# Mutating a helical minibinder against DinB

The target was the bacterial damage-inducible protein DinB.

Target sequence: MFKNRCSRWLAYERYCARAVVEALRSVPEARRREPPYQRAVTLLGHLAAALEVWLARVENRQAAVELFPADLSLEEAGHRIGQVLDRWEGYLAQLNPEDLGRTVRYQTTSGVWYNNTLEEIITHLFGHGAYHRGQIALLVRQLGGEPAVTDFIGWARSY

Starting minibinder sequence: SEIERLEQQLEEIEFQIMRVWPKIWSGDDKSPEELARLYAELERLMAEFDRKFDELMEARAEARK

Folding the sequences together gives this model.
């Protein structure tokens, strides 16, 4: 049960990353130098950075990443998400079900300390991803591309 | 640095957005007035995010020079 939920989350996040990369590839080539395109790619890179930062927090490490990377290629942004999801998979594979309830103590980038359960952190990453993918979908449509369909419930029917 | 501070500000705005936008989608009975207030707050936060995002991208471009 626990193992299945973790694998479902990871599979969903991998699907979303691929779908968003394809959506950005659907943007007409003539428009890929426009600021809205570059913004969308930076937001995709930000999804990878957020996953990286939160992995470091749950592992009691510092992450050395740009939170909103500039001048990232679409291919590199997609690659970064794949890599960090592989590391999340390795981390989750070592946990017992009760570990979802353990409290993680962490500092935000502004230095404020908080406590959250691991389950709350994963839920936050789910919502965080959904929000920014919505921003990216709007940008893709504005640029004349085809926005990704990333609603979880639709994806889950097929998984 | 200015880049670090802008990133900190963006993370804080993100946390605020993540607290507001799920309330709009909750199953709670909300008056039209309450919903309008939540939408206005979300729009304000999204506009603030966009402004800070542009500032950050400009700061990064300047730092590359």
């Amino acid at each position: 049960m626990f193992k299945n939920r973790c694998s479902r989350w990871l599979a969903y996040e991998r699907y979303c990353a691929r779908a968003v990369v394809e959506a950005l590839r659907s943007v007409p080539e003539a428009r890929r130098r426009e600021p809205p395109y570059q913004r969308a790619v930076t937001l995709l890179g930000h999804l990878a950075a957020a996953l990286e930062v939160w992995l470091a927090r749950v592992e009691n490490r510092q992450a050395a990443v740009e939170l909103f990377p500039a001048d990232l290629s679409l291919e590199e942004a997609g690659h970064r998400i794949g890599q960090v999801l592989d590391r999340w998979e390795g981390y989750l594979a070592q946990l017992n079900p009760e570990d979802l309830g353990r409290t993680v103590r962490y500092q935000t980038t502004s230095g404020v300390w908080y406590n959250n359960t691991l389950e709350e952190i994963i839920t936050h990453l789910f919502g965080h991803g959904a929000y920014h993918r919505g921003q990216i979908a709007l940008l893709v449509r504005q640029l004349g591309g085809e926005p990704a369909v990333t609603d979880f419930i639709g994806w889950a029917r097929s998984y | 640095s200015e880049i670090e501070r802008l990133e900190q500000q963006l993370e804080e705005i993100e946390f605020q957005i993540m607290r507001v936008w799920p309330k709009i989608w909750s199953g709670d009975d909300k008056s039209p007035e309450e919903l309008a207030r939540l939408y206005a707050e979300l729009e304000r936060l999204m506009a603030e995010f966009d402004r800070k995002f542009d500032e950050l991208m400009e700061a990064r471009a300047e730092a590359r020079k």

All structures and binding effects here are model predictions, and experiments might show otherwise.

## 1. Mutant R60Q

R60Q was predicted to enhance affinity and became the running best. In the binder's second helix, Arg60 had formed a salt bridge with target Glu66, rested against Ala70 and hydrogen-bonded to the backbone of Phe68. Gln60 gave up Glu66 but kept the other interactions. A neutral amide evidently sufficed beside this target loop, though the contacts did not explain why it did better.

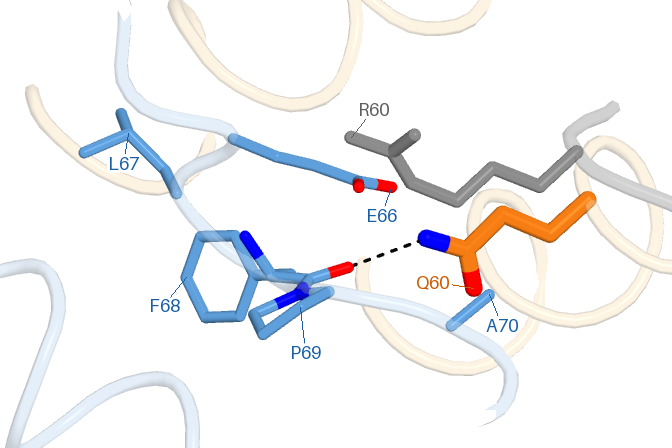
R60Q beside target Glu66, Phe68 and Ala70, with the old side chain gray, the new one orange and target residues blue. The close-ups each come from a single predicted structure, whose polar contacts are dashed; the text counts only contacts that most of the models share.

## 2. Mutant E14S, L56G

Predicted affinity for E14S with L56G fell far below that of the running best, and the binder could not be placed reliably. Glu14, in the first helix, had hydrogen-bonded to target His46, His128 and His132, while Leu56, in the second, had covered target Phe68. Serine is probably too short to span those histidines, and glycine both removes a hydrophobic side chain and tends to destabilize helices. Either loss could have been responsible.

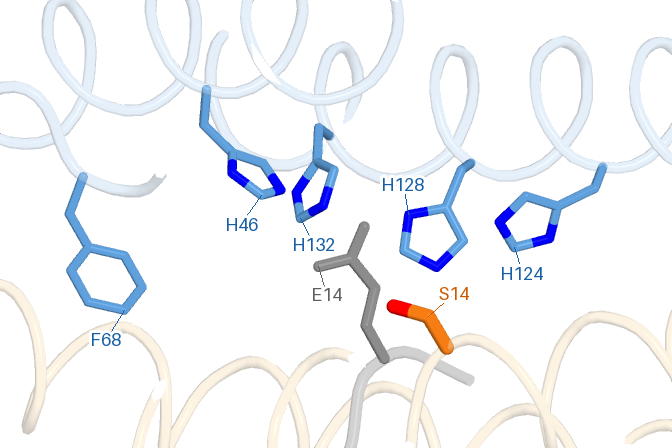
E14S among target His46, His128 and His132.

## 3. Mutant E7I, M18F, D54E

Placed in the running best, E7I, M18F and D54E shifted predicted binding favorably and were all carried forward. Binder Glu7 had hydrogen-bonded to the backbone of target Leu67 and Phe68, but lay near the like charge of Glu66. Ile7 gave up those bonds, removed the repulsion and leaned on Phe68.

Further along the first helix, Phe18 kept methionine's contacts with target His124 and Tyr131 and added Gly127 and His128. In the second helix, Glu54 preserved aspartate's salt bridge to target Arg39. Charge relief and broader packing were both plausible benefits, but no mutation was tested alone.

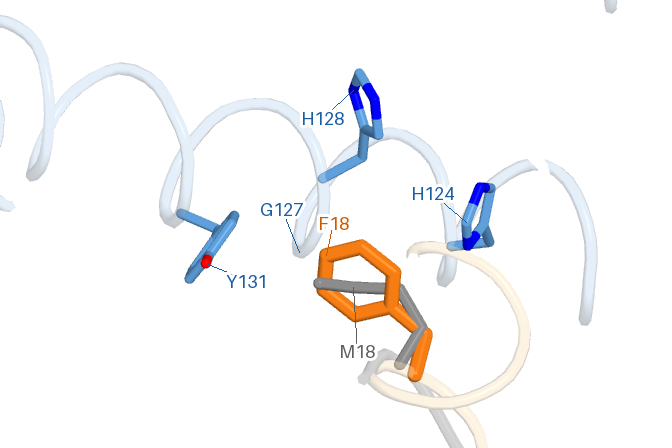
M18F against target His124, Gly127, His128 and Tyr131.

## 4. Mutant Q8I, F15Q

The computed effect of Q8I with F15Q on binding was unfavorable. Binder Gln8 had hydrogen-bonded to the backbone of target Thr109, whereas Ile8 merely grazed Thr109 and Ser110. Binder Phe15 had nestled against target Trp54, Thr108 and Tyr114, and Gln15 found no lasting partner. The pair thus removed a polar group from a hydrogen-bonding site and put one into a largely aromatic patch, either of which may have hurt.

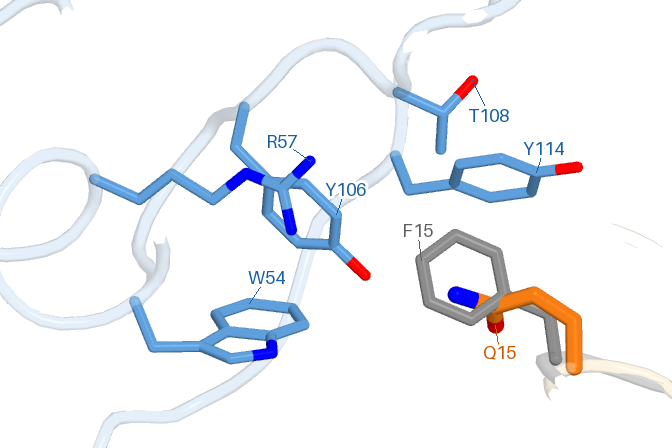
F15Q near target Trp54, Thr108 and Tyr114.

## 5. Mutant L10W

L10W was predicted to lower affinity sharply, and no dependable bound structure emerged. Leu10, in the binder's first helix, had sat against target Phe68. Tryptophan is also hydrophobic, but its rigid indole is much larger. The likely inference was that the space beside Phe68 could not accommodate it.

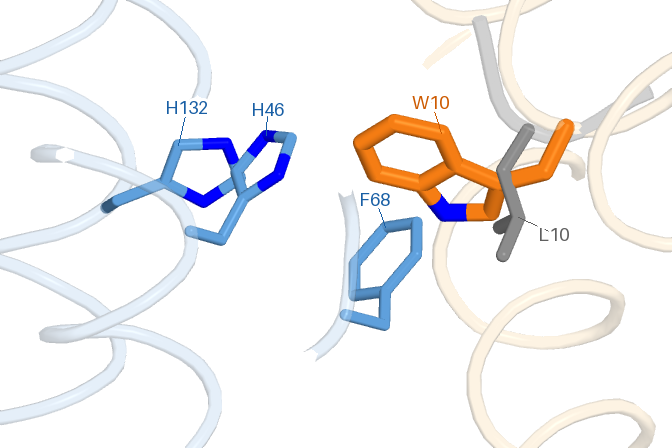
L10W near target His46, Phe68 and His132.

## 6. Mutant F15L

Predicted affinity for F15L improved on the running best, and the mutation was kept. Binder Phe15 had touched target Trp54, Thr108 and Tyr114, while Leu15 retained only Thr108, so added contact could not explain the gain. Leucine may simply have fitted more comfortably, remaining nonpolar where the earlier glutamine had not.

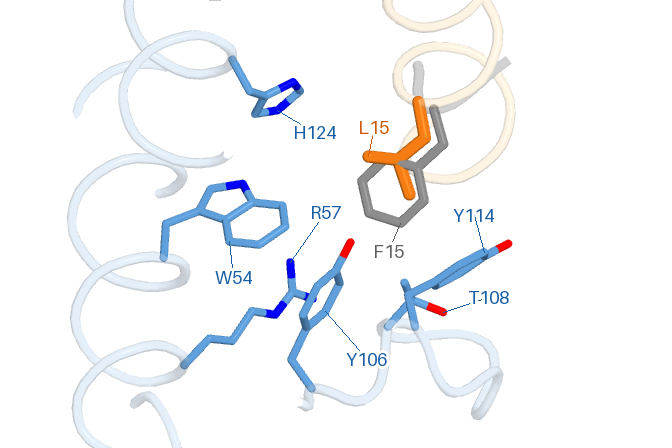
F15L beside target Trp54, Thr108 and Tyr114.

## 7. Mutant E11R, I17V, L56K

Introduced together, E11R, I17V and L56K shifted predicted binding very unfavorably, leaving the binder's placement uncertain. Binder Glu11 had formed a salt bridge with target Arg57 and hydrogen bonds with the side chain and backbone of Thr109. Arginine there would face a like charge, and Lys56 would bring a charge to where leucine had covered target Phe68. Binder Ile17 had only brushed target Tyr131, making its shortening the least obvious cause, although the effects could not be separated.

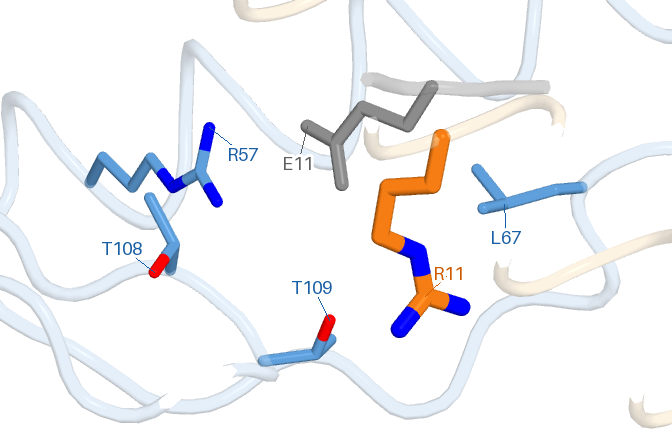
E11R near target Arg57, Leu67, Thr108 and Thr109.

## 8. Mutant E11F, F18M

The modelled effect of E11F with F18M on binding was strongly unfavorable, with no trustworthy arrangement of the complex. Phenylalanine at binder position 11 could replace neither the salt bridge to target Arg57 nor the hydrogen bonds to Thr109. F18M removed the ring that had lain along target His124, His128 and Tyr131. Since earlier designs had docked with Met18, suspicion fell mainly on the loss of Glu11.

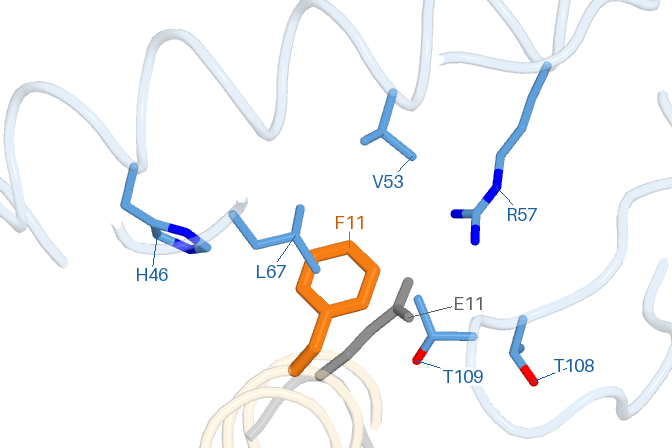
E11F near target Arg57, Leu67 and Thr109.

## 9. Mutant L15I, F53K

L15I with F53K was predicted to weaken affinity greatly, and the bound position became doubtful. Phe53, in the binder's second helix, had lodged among target Arg39, Thr42, Leu43 and Phe68. Lysine would put a positive charge into this mostly nonpolar niche, close to an arginine. That seemed the harsher change, but replacing Leu15 with β-branched isoleucine might also have disturbed the fit against target Thr108.

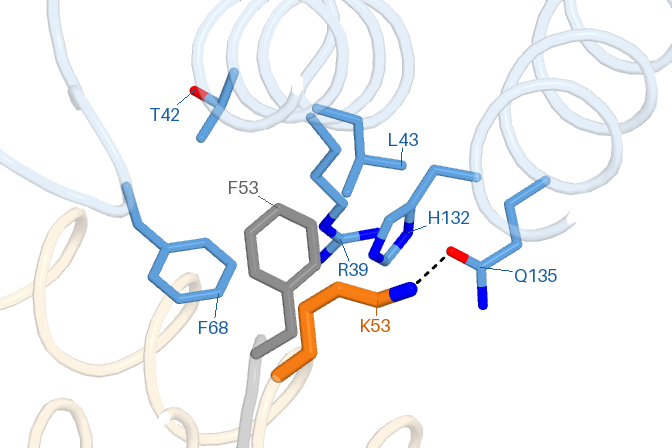
F53K among target Arg39, Thr42, Leu43 and Phe68.

## 10. Mutant E14M

Predicted affinity for E14M declined steeply from the running best. Binder Met14 still reached the target, touching Tyr131 and His132, but glutamate's hydrogen bonds to His46, His128 and His132 were gone. Binder Phe18 also lost contact with Tyr131. Because this mutation stood alone, it gave direct support to the idea that the histidine cluster needed a strong hydrogen-bond acceptor, for which nonpolar bulk was no substitute.

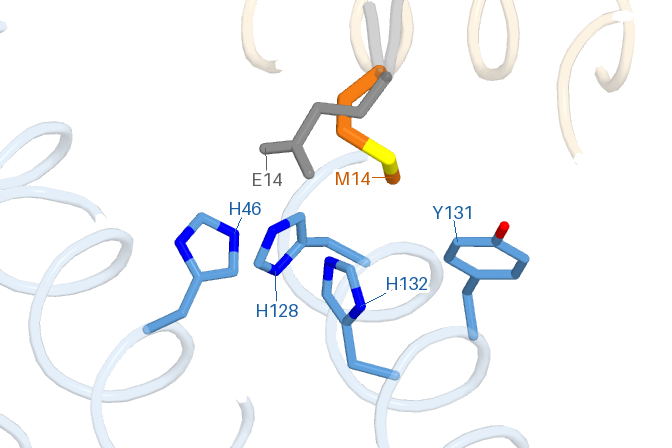
E14M beside target His46, His128, Tyr131 and His132.

## 11. Mutant I7L, Q8P, E12V

In the running best, I7L, Q8P and E12V together moved predicted binding sharply for the worse. Binder Leu7 kept isoleucine's contact with target Phe68 but lost Leu67. Pro8 touched target Ser110 without glutamine's hydrogen bond to Thr109, and Val12 lost glutamate's hydrogen bond to target Tyr114. Proline also lacks the backbone NH that a helix relies on, so distortion of the first helix may have compounded these losses.

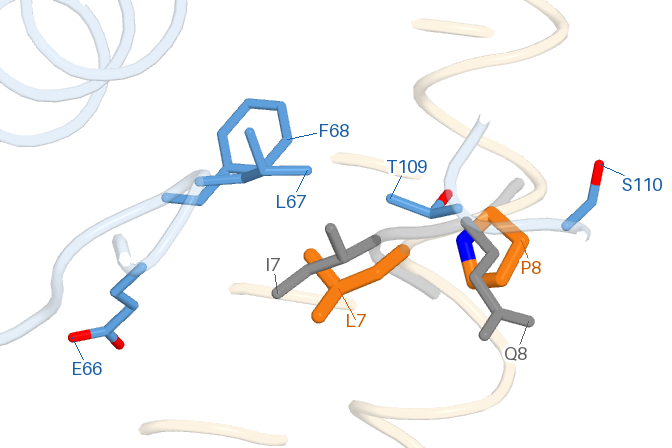
I7L and Q8P beside target Leu67, Phe68, Thr109 and Ser110.

## 12. Mutant R19Q

R19Q had essentially no computed effect on binding and was not adopted. Arginine and glutamine at this first-helix position both made only glancing contact with target Tyr114. The positive charge apparently contributed little at this edge of the interface.

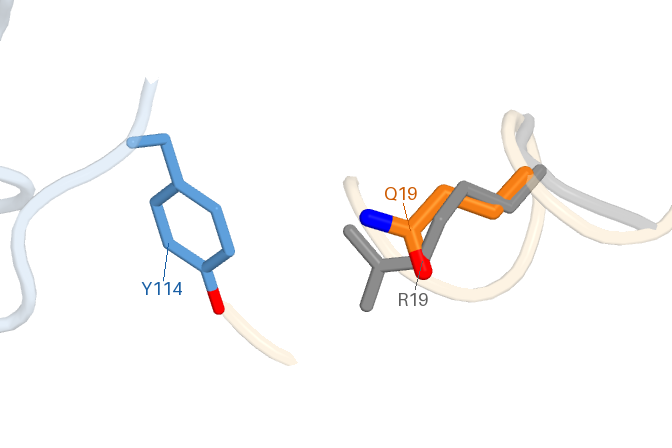
R19Q near target Tyr114.

## 13. Mutant I7M, E14Y, M57N

The combination of I7M, E14Y and M57N was predicted to reduce affinity severely, and yielded no credible docking. Binder Ile7 had contacted target Leu67 and Phe68, and binder Met57 had stretched across target Gln38, Arg39 and Thr42, a surface that the shorter asparagine might not cover. Tyrosine at position 14 can hydrogen-bond, but is bulky and uncharged, and probably could not reproduce glutamate's links to the target histidines. This agreed with E14M without isolating the cause.

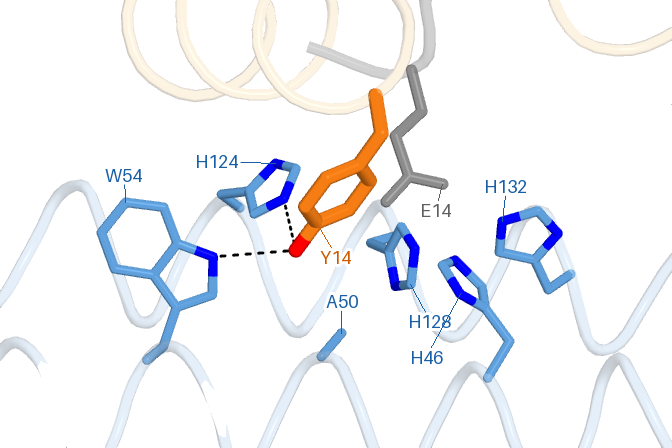
E14Y near target His46, His128 and His132.

## 14. Mutant Q8I, M57F

Predicted affinity for Q8I with M57F dropped far beneath the running best. Binder Ile8 stayed against target Thr109 and Ser110 but lacked the hydrogen bond to the Thr109 backbone. Binder Phe57 kept methionine's contacts with target Gln38 and Arg39 while exchanging Thr42 for Pro35. Elsewhere, binder Ile7 slipped off Phe68 and Glu11 off Thr108, suggesting a less snug first helix.

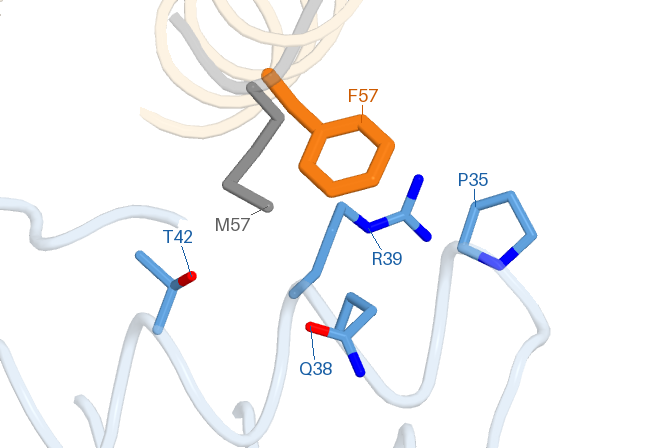
M57F beside target Pro35, Gln38, Arg39 and Thr42.

## 15. Mutant P22I, M46Y

Added to the running best, P22I and M46Y shifted predicted binding favorably, and both were retained. Binder Pro22 had no persistent partner, whereas Ile22 reached target Glu120. In the second helix, Tyr46 took over methionine's contact with target Tyr131, offering an aromatic ring to an aromatic neighbor. Binder Phe18 also resettled, gaining target Trp54, Asn116 and Glu120 while leaving Gly127. Removing proline may have let the first helix sit differently, but the credit belonged to the pair.

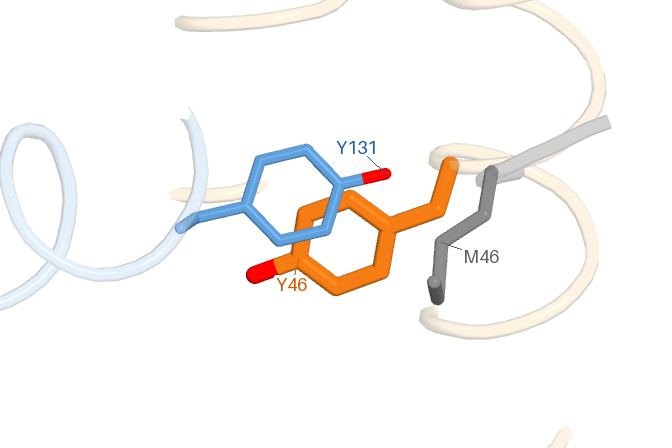
M46Y against target Tyr131.

## 16. Mutant M57F

On its own, M57F had an unfavorable predicted effect on binding. The binder's new ring again traded target Thr42 for Pro35 while keeping Gln38 and Arg39. A new hydrogen bond from binder Asp50 to target Tyr131 did not compensate. Flexible methionine probably followed this helical surface better. The decline was milder than with Q8I present, although the running best had changed in between.

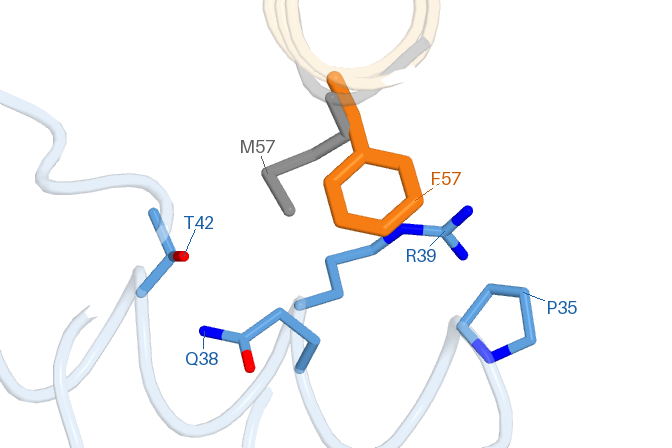
M57F near target Pro35, Gln38, Arg39 and Thr42.

## The best design and what DinB wants

The overall best was mutant 15, which carried E7I, F15L, M18F, P22I, M46Y, D54E and R60Q. It was predicted to bind far better than the starting design, and its interface was modelled with confidence.

Final sequence: SEIERLIQQLEEIELQIFRVWIKIWSGDDKSPEELARLYAELERLYAEFDRKFEELMEAQAEARK

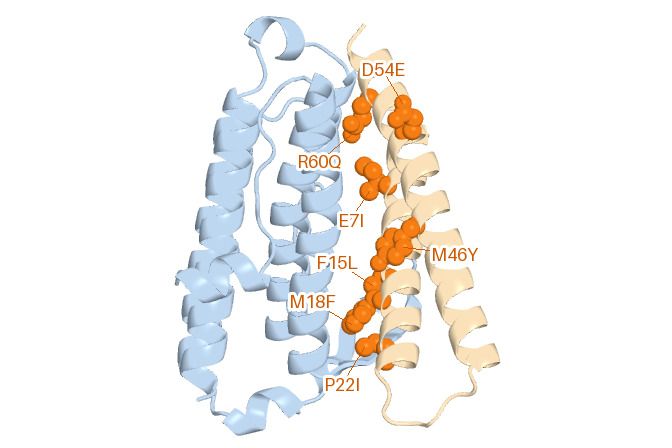
The whole final complex, with the target pale blue, the binder pale orange and side chains that differ from the start as orange spheres.

The predictions favored keeping binder Glu14 at target His46, His128 and His132, and binder Glu11 at target Arg57 and Thr109. The evidence was firmer for position 14, since position 11 was changed only in combinations.

Around target Phe68, they favored well-fitted hydrophobic residues at binder positions 7, 10, 53 and 56, with leucine much preferred to tryptophan at 10. Single mutations also supported leucine at 15, against target Thr108 and Trp54, methionine at 57, across target Gln38, Arg39 and Thr42, and glutamine at 60, bonded to the Phe68 backbone. Binder Phe18, Ile22 and Tyr46 supplied further packing and Glu54 paired with target Arg39, though each arrived alongside other changes.

The predictions argued against removing either anchoring glutamate, forcing larger rings into positions 10 or 57, or placing charges against Phe68. More tentatively, they discouraged giving up Gln8 and putting proline or glycine into the contacting helices.